# Shaping a nanobody against an ArsR-type protein

The target is an HTH arsR-type domain-containing protein from Robiginitomaculum sp., or possibly one domain of it. The site is largely helical, bordered by loops and strands, and mixes charged, polar and hydrophobic side chains.

Target sequence: MINDNLYEVKQMAALFDALGHYRRIIIYRALKRAGSKGVNVGALSEMTGIGETNLAHHLRMMKKGKIIRSNTVGRFTFLVLNEDELTSMLKAISA

Starting nanobody: QVQLQESGGGLVQAGGSLRLSCAASGSTFRIYRMGWYRQAPGKEREFVAAINRWGGTYYADSVKGRFTISRDNAKNTVYLQMNSLKPEDTAVYYCAVEGFFEPDEDYWGQGTQVTVSS

Predicted structure:
């Protein structure tokens, strides 16, 4: 049933799971507006209205799906979109 | 286990071009991202470029517009076309790969020297 690369199909599914919650769509759009420099967790909490504990859960799900990454500058950690992840996967699954 | 073999480094004059290659072997079905990092003497290793399984690309700001990463999935090989080279691009370039689901297995090549003279 599955084609010859089960890992690829699982990778695609994990990316959809990362965005499969309305709060994670809100987070995604906030990070897209923030651009390549990203934002720290506190700023993201303010932008989205999502409390930091609940936000941390959603960020772990998004990191698991590779849709975001952490970038550390000094003592601060910034969340940044891996913008080509969604676009490249949608192109691949649609082919 | 993944084994990585880089090639294509060397000495080039400023403004010139080089093409780096990295072939992966072993348990390559797990590889999600392939890419390049570099380390100049006395500096920390820095990200250069990466490409995911589906062709999504990422570049350090310092190389955008000059370097192009590409990937041949059938050969499990990643390429870095480096154009308009500058002396500040001089470094050891390391091929790196990462899986998607296993959190702890980055694999690194041994590195290839790129030297850009003025």
């Amino acid at each position: 049933m599955i084609n010859d690369n089960l890992y690829e199909v699982k990778q695609m599914a994990a990316l959809f799971d990362a965005l499969g919650h309305y709060r994670r769509i809100i987070i995604y759009r906030a990070l897209k507006r923030a651009g390549s420099k990203g934002v720290n967790v506190g700023a993201l909490s303010e932008m989205t209205g999502i409390g930091e504990t609940n936000l941390a859960h959603h960020l772990r799900m998004m990191k698991k799906g590779k849709i975001i990454r952490s970038n550390t500058v000094g003592r601060f950690t910034f969340l940044v979109l891996n913008e080509d992840e969604l676009t490249s996967m949608l192109k691949a699954i649609s082919a | 286990q993944v084994q990585l073999q880089e090639s294509g480094g060397g000495l080039v004059q400023a403004g010139g071009s080089l093409r780096l290659s990295c072939a992966a072997s072993g348990s390559t079905f797990r590889i999600y991202r392939m890419g390049w990092y570099r380390q100049a003497p006395g500096k920390e290793r820095e990200f250069v470029a990466a490409i995911n399984r589906w062709g999504g690309t990422y570049y350090a700001d310092s190389v955008k517009g000059r370097f192009t990463i590409s990937r041949d999935n059938a050969k499990n090989t990643v390429y870095l076309q480096m154009n308009s080279l500058k002396p500040e691009d001089t470094a050891v370039y390391y091929c790196a790969v990462e899986g998607f689901f296993e959190p702890d297995e980055d694999y690194w090549g041994q590195g290839t020297q790129v030297t850009v003279s003025s």

All structures and outcomes here are computed predictions, not experimental measurements. Residues are numbered sequentially along each chain, without an antibody numbering scheme. Every change is made in the binder, whose binding loops are CDR1, CDR2 and CDR3. Each variant is built from and compared with the current lead, the best design so far.

## CDR2 and CDR3 along the target helices

The binder's Tyr58 rests against target Asn82, Asp84 and Glu85, hydrogen bonding to the last, while its Phe101 lies on target Lys10, Gln11 and Ala14. Is Y58L with F101M bad news for binding?

Prediction: No, it is good news, and this variant becomes the current lead. Leu58 keeps only the Asn82 contact, while Met101 touches Gln11 and makes a backbone hydrogen bond to it. Binder Phe29 and Thr57 gain hydrogen bonds to target Asn5 and Asp84, respectively. Slimmer side chains may let the loops settle better, though neither change can be credited alone.

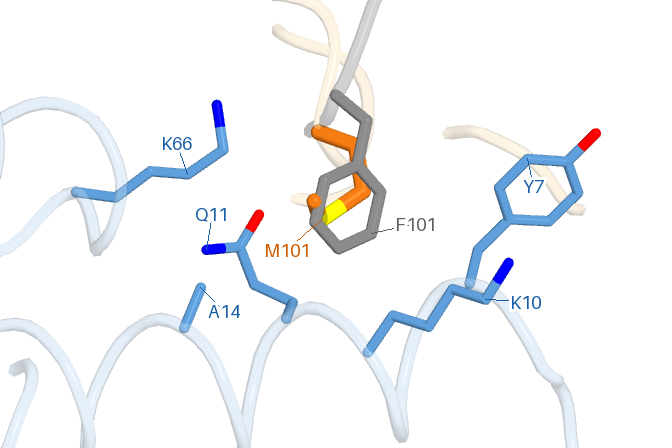
F101M near target Lys10, Gln11 and Ala14, with the old side chain gray, the new one orange and target residues blue. Each close-up shows one of several predicted models, with close polar atoms joined by dashes; a bond that most other predictions lack is treated as absent in the text.

Binder Arg53 only grazes target Asn5 and Glu8, and binder Asp104 has no steady contact. Is the R53K, D104E version a better binder than the current lead?

Prediction: Yes, it is the better binder, and both changes carry forward. Lys53 forms a salt bridge with Glu8, although binder Arg30 stops packing against target Tyr7. The new charge pair is a plausible reason, but D104E may contribute.

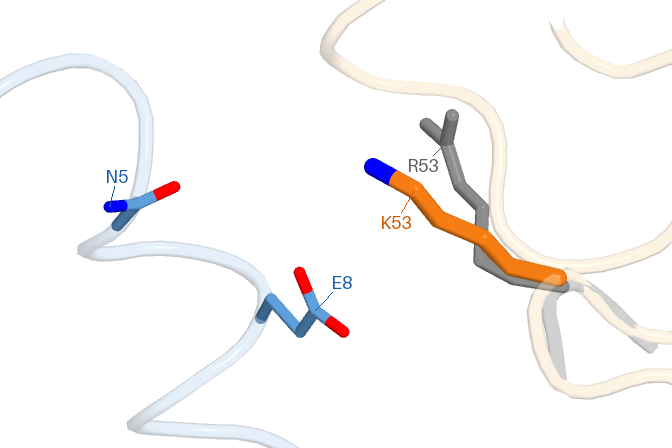
R53K beside target Asn5 and Glu8.

Binder Gly55 just brushes target Ser88. Should I prioritize G55N when choosing which binders to make?

Prediction: No, deprioritize it; binding falls. Asn55 hardly reaches target Asp84 and Ser88, and the binder loses both the Lys53 salt bridge and a hydrogen bond from Arg30 to target Tyr7. Asparagine may nudge the loop while offering little in return.

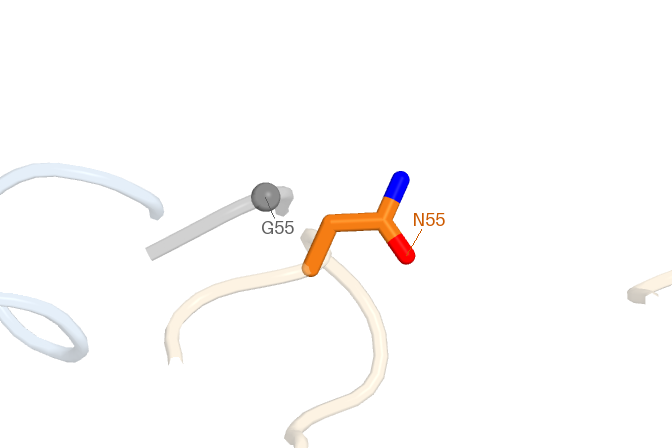
G55N, with no target residue close enough to draw.

Binder Trp54 hydrogen bonds to target Glu8 and covers Glu8, Met12, Ser88, Met89 and Ala92. Binder Phe100 lies against target Tyr7, Glu8 and Gln11. How would binding shift with W54L and F100L?

Prediction: It would likely weaken sharply. The variant cannot be placed reliably on the target, so its contacts are unknown. Losing both aromatic surfaces probably removes too much packing.

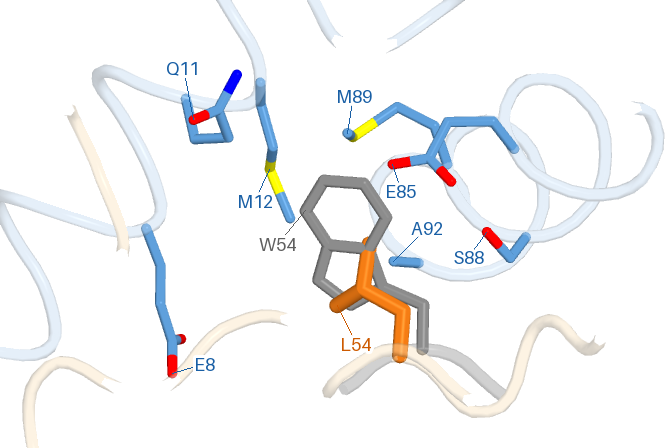
W54L among target Glu8, Met12, Ser88, Met89 and Ala92.

Binder Gly56 skims target Asp84 and Ser88. Binder Met101 now contacts target Lys10, Ala14 and Lys64, with its backbone bonded to Gln11. May I ask whether G56A with M101W is bad news for binding?

Prediction: Yes, very bad news. Ala56 meets Asp84, and Trp101 shifts onto target Tyr7, Lys10 and Gln11. Despite some gains elsewhere, the binder loses its Lys53 salt bridge and Thr57 hydrogen bonds. Added bulk at either position may displace CDR2.

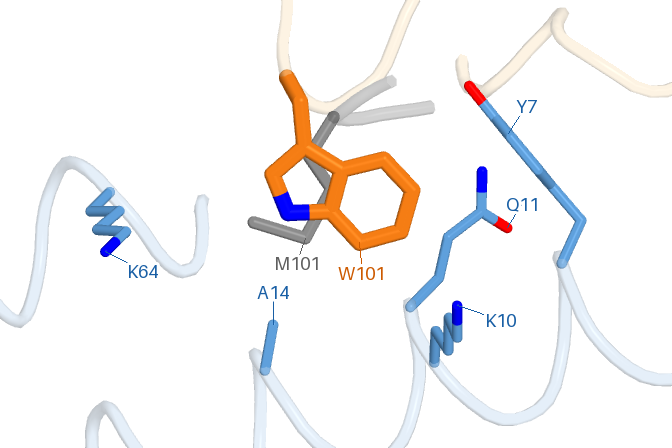
M101W near target Tyr7, Lys10, Gln11, Ala14 and Lys64.

## Charged positions around the interface

Binder Lys53 pairs with target Glu8, and binder Glu98 forms a salt bridge with target Lys66. Does the K53R, E98G version bind better than the current lead?

Prediction: No, it is a far poorer binder, with no dependable arrangement on the target. Earlier designs docked with Arg53, so suspicion falls on E98G, which removes a charge and may loosen CDR3. This pair cannot prove that.

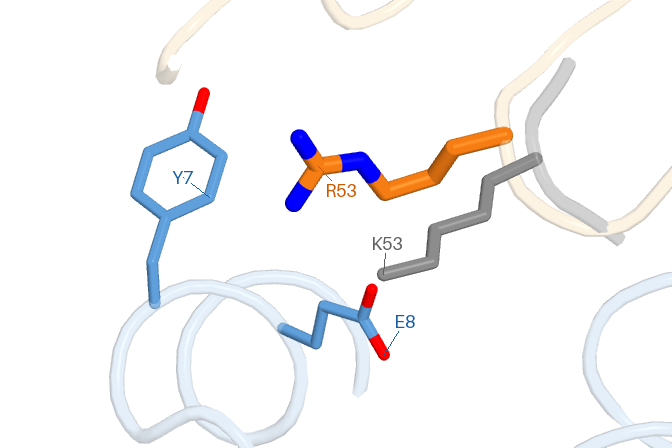
K53R beside target Tyr7 and Glu8.

Binder Asp106, in CDR3, makes no lasting contact with the target. Should I prioritize D106L?

Prediction: Yes, prioritize it; binding rises, and this becomes the current lead. Leu106 has no steady contact either. Binder Arg30, Asn52 and Leu58 gain packing against target Tyr7, Glu85 and Arg69, respectively, while binder Trp54 loses its hydrogen bond and Glu98 some packing. Direct contacts do not explain the gain, which may reflect loop shape or reduced negative charge.

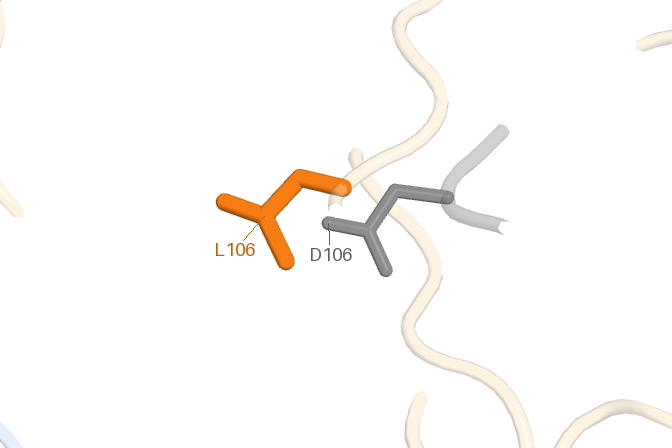
D106L, with no target residue close enough to draw.

## CDR1 and its neighbours

Binder Tyr32 sits against target Gln11, Lys66 and Glu85, hydrogen bonding to Glu85. How would binding shift if the binder took on Y32L?

Prediction: It would likely weaken greatly. Leu32 retains Gln11 and Lys66 but loses Glu85 entirely. Tyrosine's reach and its hydroxyl, a good donor to a carboxylate, appear to matter.

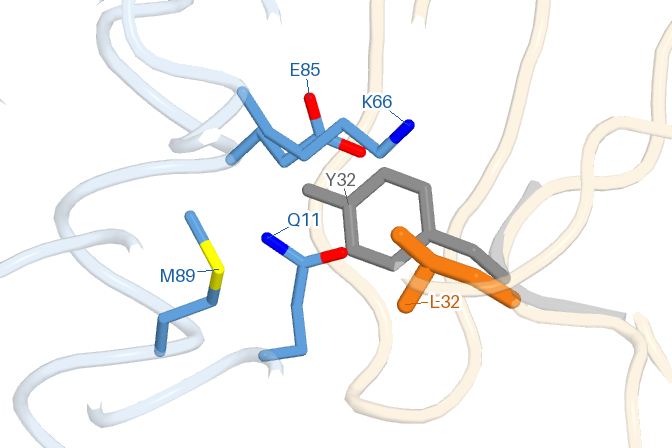
Y32L among target Gln11, Lys66 and Glu85.

Binder Tyr32 spans target Gln11, Lys66 and Glu85, while binder Phe100 covers target Tyr7, Glu8 and Gln11. Is Y32Q with F100A bad news for binding?

Prediction: Yes, and by a wide margin. Gln32 keeps only Lys66, Ala100 keeps only Tyr7, and binder Met101 lets go of Gln11. Stripping the packing around Gln11 and losing the bond to Glu85 could both be responsible.

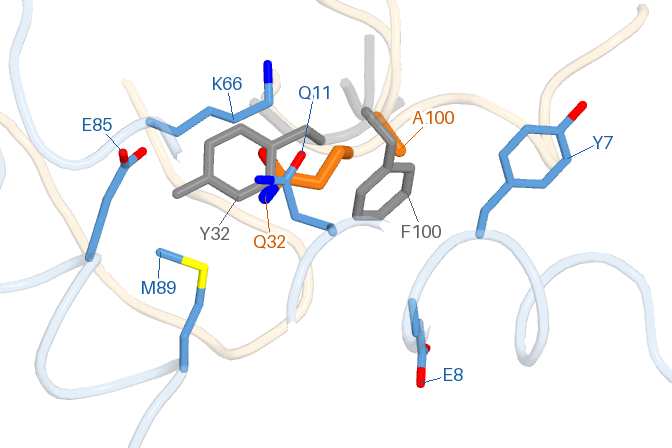
Y32Q and F100A near target Tyr7, Gln11, Lys66 and Glu85.

Binder Arg30 touches and hydrogen bonds to target Tyr7, and binder Leu58 contacts target Arg69, Asn82 and Glu85. Is the R30P, L58M version a better binder than the current lead?

Prediction: No, it is a poorer binder. Pro30 touches Tyr7 without the bond, and Met58 reaches only Asn82. Binder Phe29 loses its contacts, and Thr57 its backbone bond. Proline may distort CDR1, or methionine may fit less snugly than leucine.

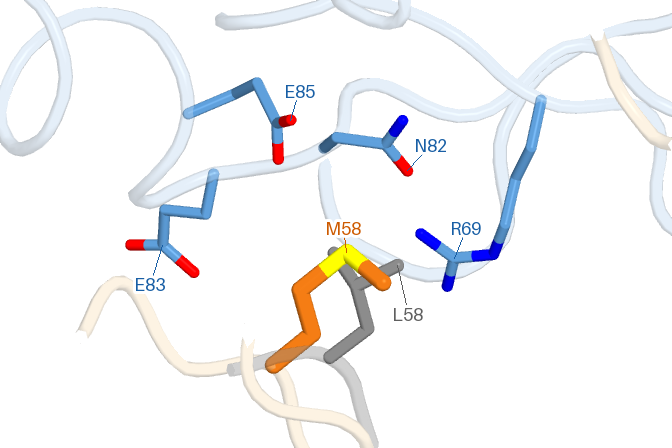
L58M near target Arg69, Asn82 and Glu85.

Binder Phe29 leans on target Tyr7, and its backbone hydrogen bonds to target Asn5. Does F29Y deserve priority?

Prediction: Not particularly; binding is about the same, so Phe29 stays. Tyr29 makes the same contacts, suggesting that its extra hydroxyl adds nothing useful.

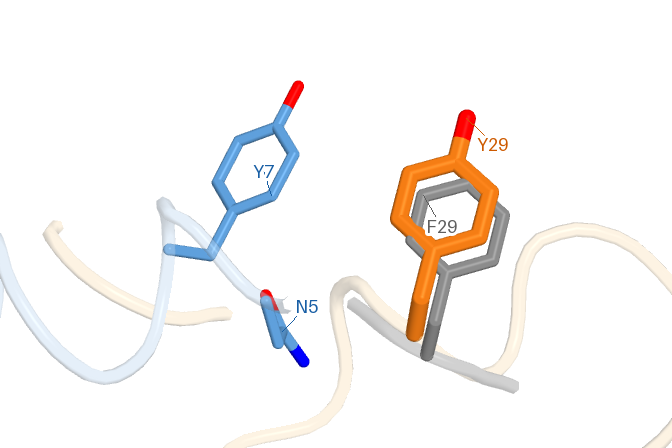
F29Y beside target Asn5 and Tyr7.

## Around target Glu85 and Gln11

Binder Asn52 nestles against target Glu85 and hydrogen bonds to target Ser88. How would binding shift with N52R?

Prediction: It would likely weaken a great deal. Arg52 forms a salt bridge with Glu85, but binder Arg33 loses its own bridge to that residue. The Ser88 bond also goes, and binder Tyr32 leaves target Gln11. The long cation seems to compete for an acid that already has a partner.

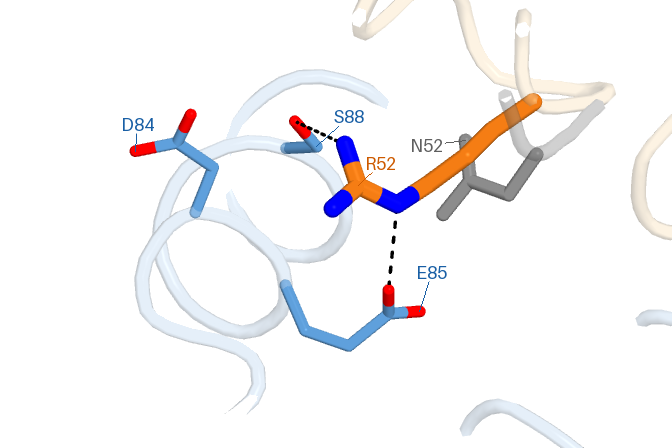
N52R near target Asp84, Glu85 and Ser88.

Binder Phe29 engages target Asn5 and Tyr7, while binder Met101 lies along target Lys10, Gln11, Ala14 and Lys64. Would F29S with M101W be bad news for binding?

Prediction: Yes, it is bad news. Ser29 scarcely reaches either partner, whereas Trp101 keeps methionine's contacts this time. Binder Asn52, Lys53 and Leu58 lose packing, despite gains elsewhere. The missing Phe29 ring is a plausible cause, but tryptophan may share the blame.

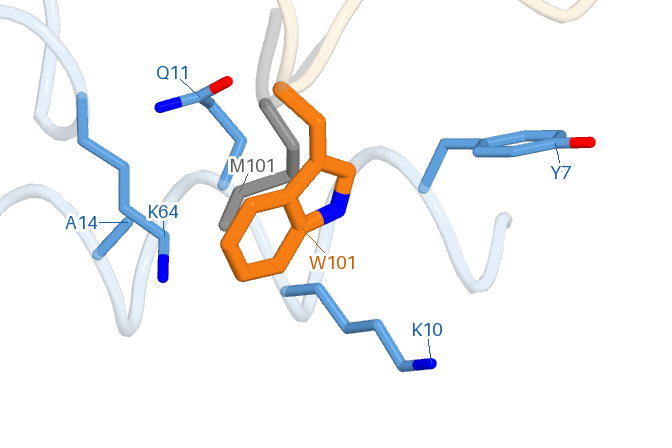
M101W among target Lys10, Gln11, Ala14 and Lys64.

Binder Asn52, as before, contacts target Glu85 and Ser88. Is the N52K version a better binder than the current lead?

Prediction: No, it is much poorer. Like arginine, Lys52 bridges to Glu85 while the binder's Arg33 bridge and the bond to Ser88 disappear. The repeated pattern suggests that a long, positive side chain here disrupts more than it adds.

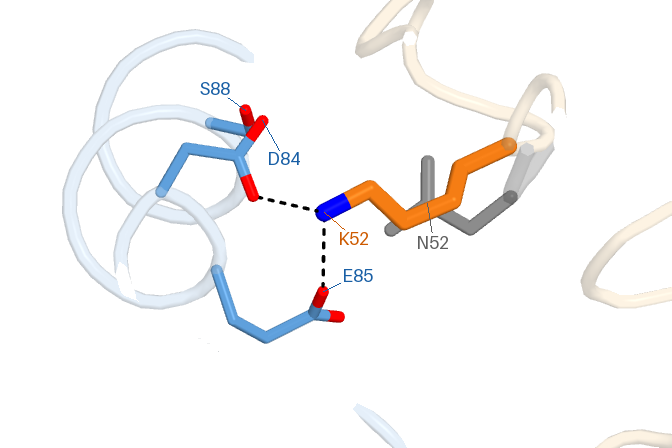
N52K near target Asp84, Glu85 and Ser88.

## The target's methionine patch and the surrounding contacts

Binder Trp54 spreads across target Glu8, Met12, Ser88, Met89 and Ala92, and binder Pro103 rests on target Lys63 and Lys64. Should I prioritize W54I with P103D?

Prediction: No, deprioritize it; binding falls steeply. Ile54 loses Glu8 and Met12, and Asp103 merely grazes target Lys66, forming no salt bridge. Isoleucine is probably too short to span the patch, and removing proline may also relax CDR3.

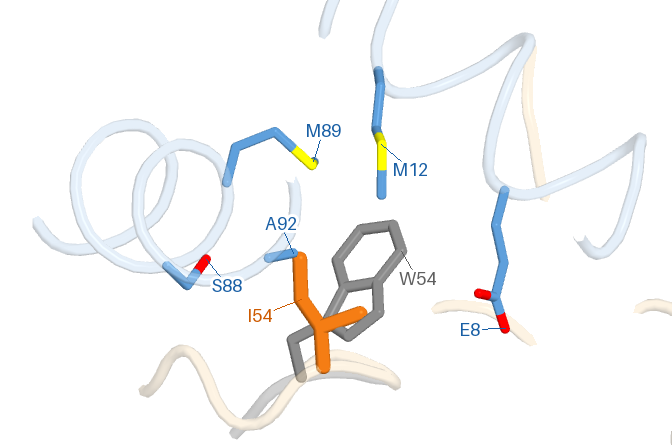
W54I among target Glu8, Met12, Ser88, Met89 and Ala92.

Binder Tyr32 bonds to target Glu85 beside Gln11 and Lys66, and binder Met101 touches target Lys10, Gln11, Ala14 and Lys64. How would binding respond to Y32L with M101I?

Prediction: It would likely weaken severely. Leu32 again misses Glu85, Ile101 loses Ala14, and binder Pro103 leaves Lys64. Y32L alone already produces a large predicted loss, so the effect of M101I remains unclear.

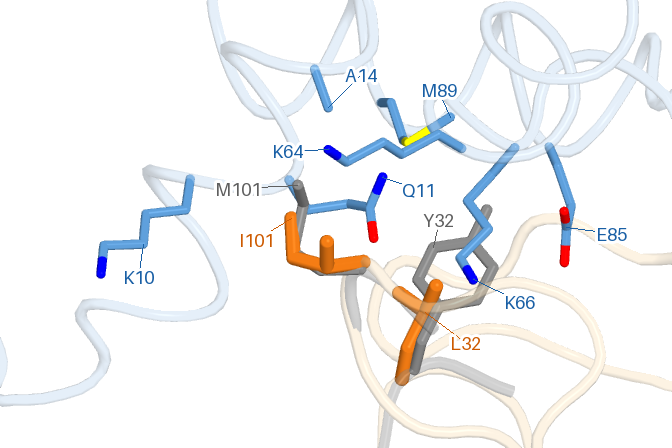
M101I and Y32L near target Gln11, Ala14, Lys64 and Glu85.

Binder Arg30 lies against target Tyr7 and hydrogen bonds to it, while binder Gly55 now brushes target Asp84. Is R30N with G55H bad news for binding?

Prediction: No, neither good nor bad, and the current lead stays. Asn30 touches Tyr7 without the bond, and His55 hardly meets Asp84. Unless the changes offset each other, that bond seems dispensable, and position 55 does not strictly require glycine.

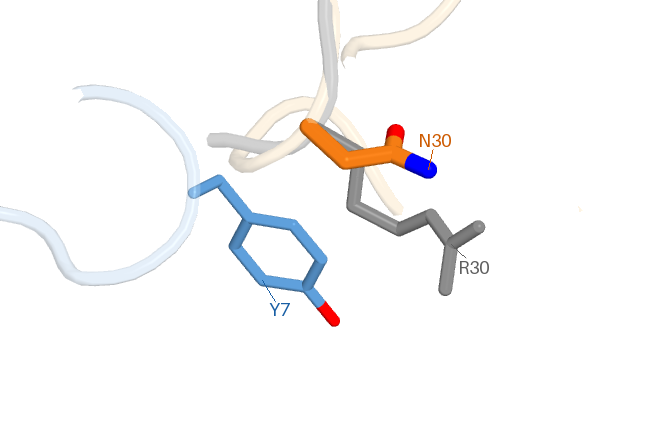
R30N beside target Tyr7.

Binder Trp54 covers the target patch around Met12 and Met89, and binder Leu58 meets target Arg69, Asn82 and Glu85. Does the W54Y, L58Y version bind better than the current lead?

Prediction: No, it is a far poorer binder. Yet Tyr54 keeps tryptophan's partners and hydrogen bonds to target Glu8, while Tyr58 trades Arg69 for target Asp84 and bonds to Glu85. These contacts do not explain so large a loss.

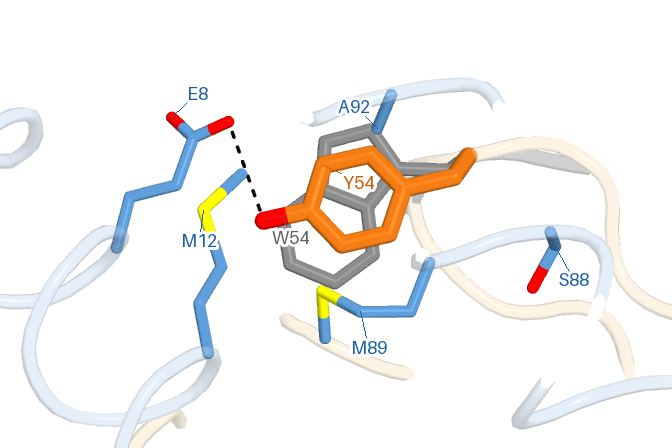
W54Y among target Glu8, Met12, Ser88, Met89 and Ala92.

## The interface as a whole

The best design carries R53K, Y58L, F101M, D104E and D106L. It is predicted to bind far better than the starting nanobody, with a confidently modelled interface.

Final sequence: QVQLQESGGGLVQAGGSLRLSCAASGSTFRIYRMGWYRQAPGKEREFVAAINKWGGTLYADSVKGRFTISRDNAKNTVYLQMNSLKPEDTAVYYCAVEGFMEPEELYWGQGTQVTVSS

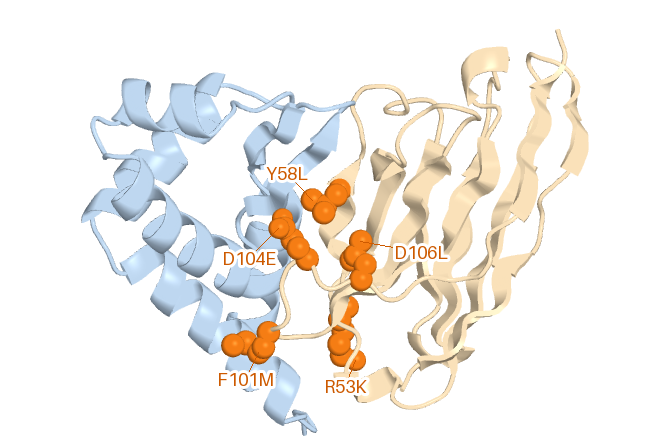
The final complex, with the target pale blue, the binder pale orange and side chains that differ from the start as orange spheres.

The predictions favor a binder with aromatic anchors. The clearest is Tyr32, which reaches target Glu85. Binder Trp54, over target Met12 and Met89, and binder Phe100, against target Tyr7, Glu8 and Gln11, also appear important, though they are changed only in pairs. Beside them, the favored binder has medium-sized hydrophobic residues, Leu58 and Met101, with Leu106 away from direct contact.

The favored polar arrangement gives each charge its own partner: binder Arg33, Lys53, Glu98 and Glu104 pair with target Glu85, Glu8, Lys66 and Lys63, respectively. The binder's compact, neutral Asn52 and Thr57 hydrogen bond to target Ser88 and Asp84.

The predictions leave room for tyrosine at binder position 29 and for R30N with G55H. They argue against long cations at 52, asparagine at 55, shrinking the aromatic anchors and, less certainly, removing Glu98 or enlarging Gly56 or Met101. Above all, they favor preserving the network around target Glu85 over adding a new bond at its expense.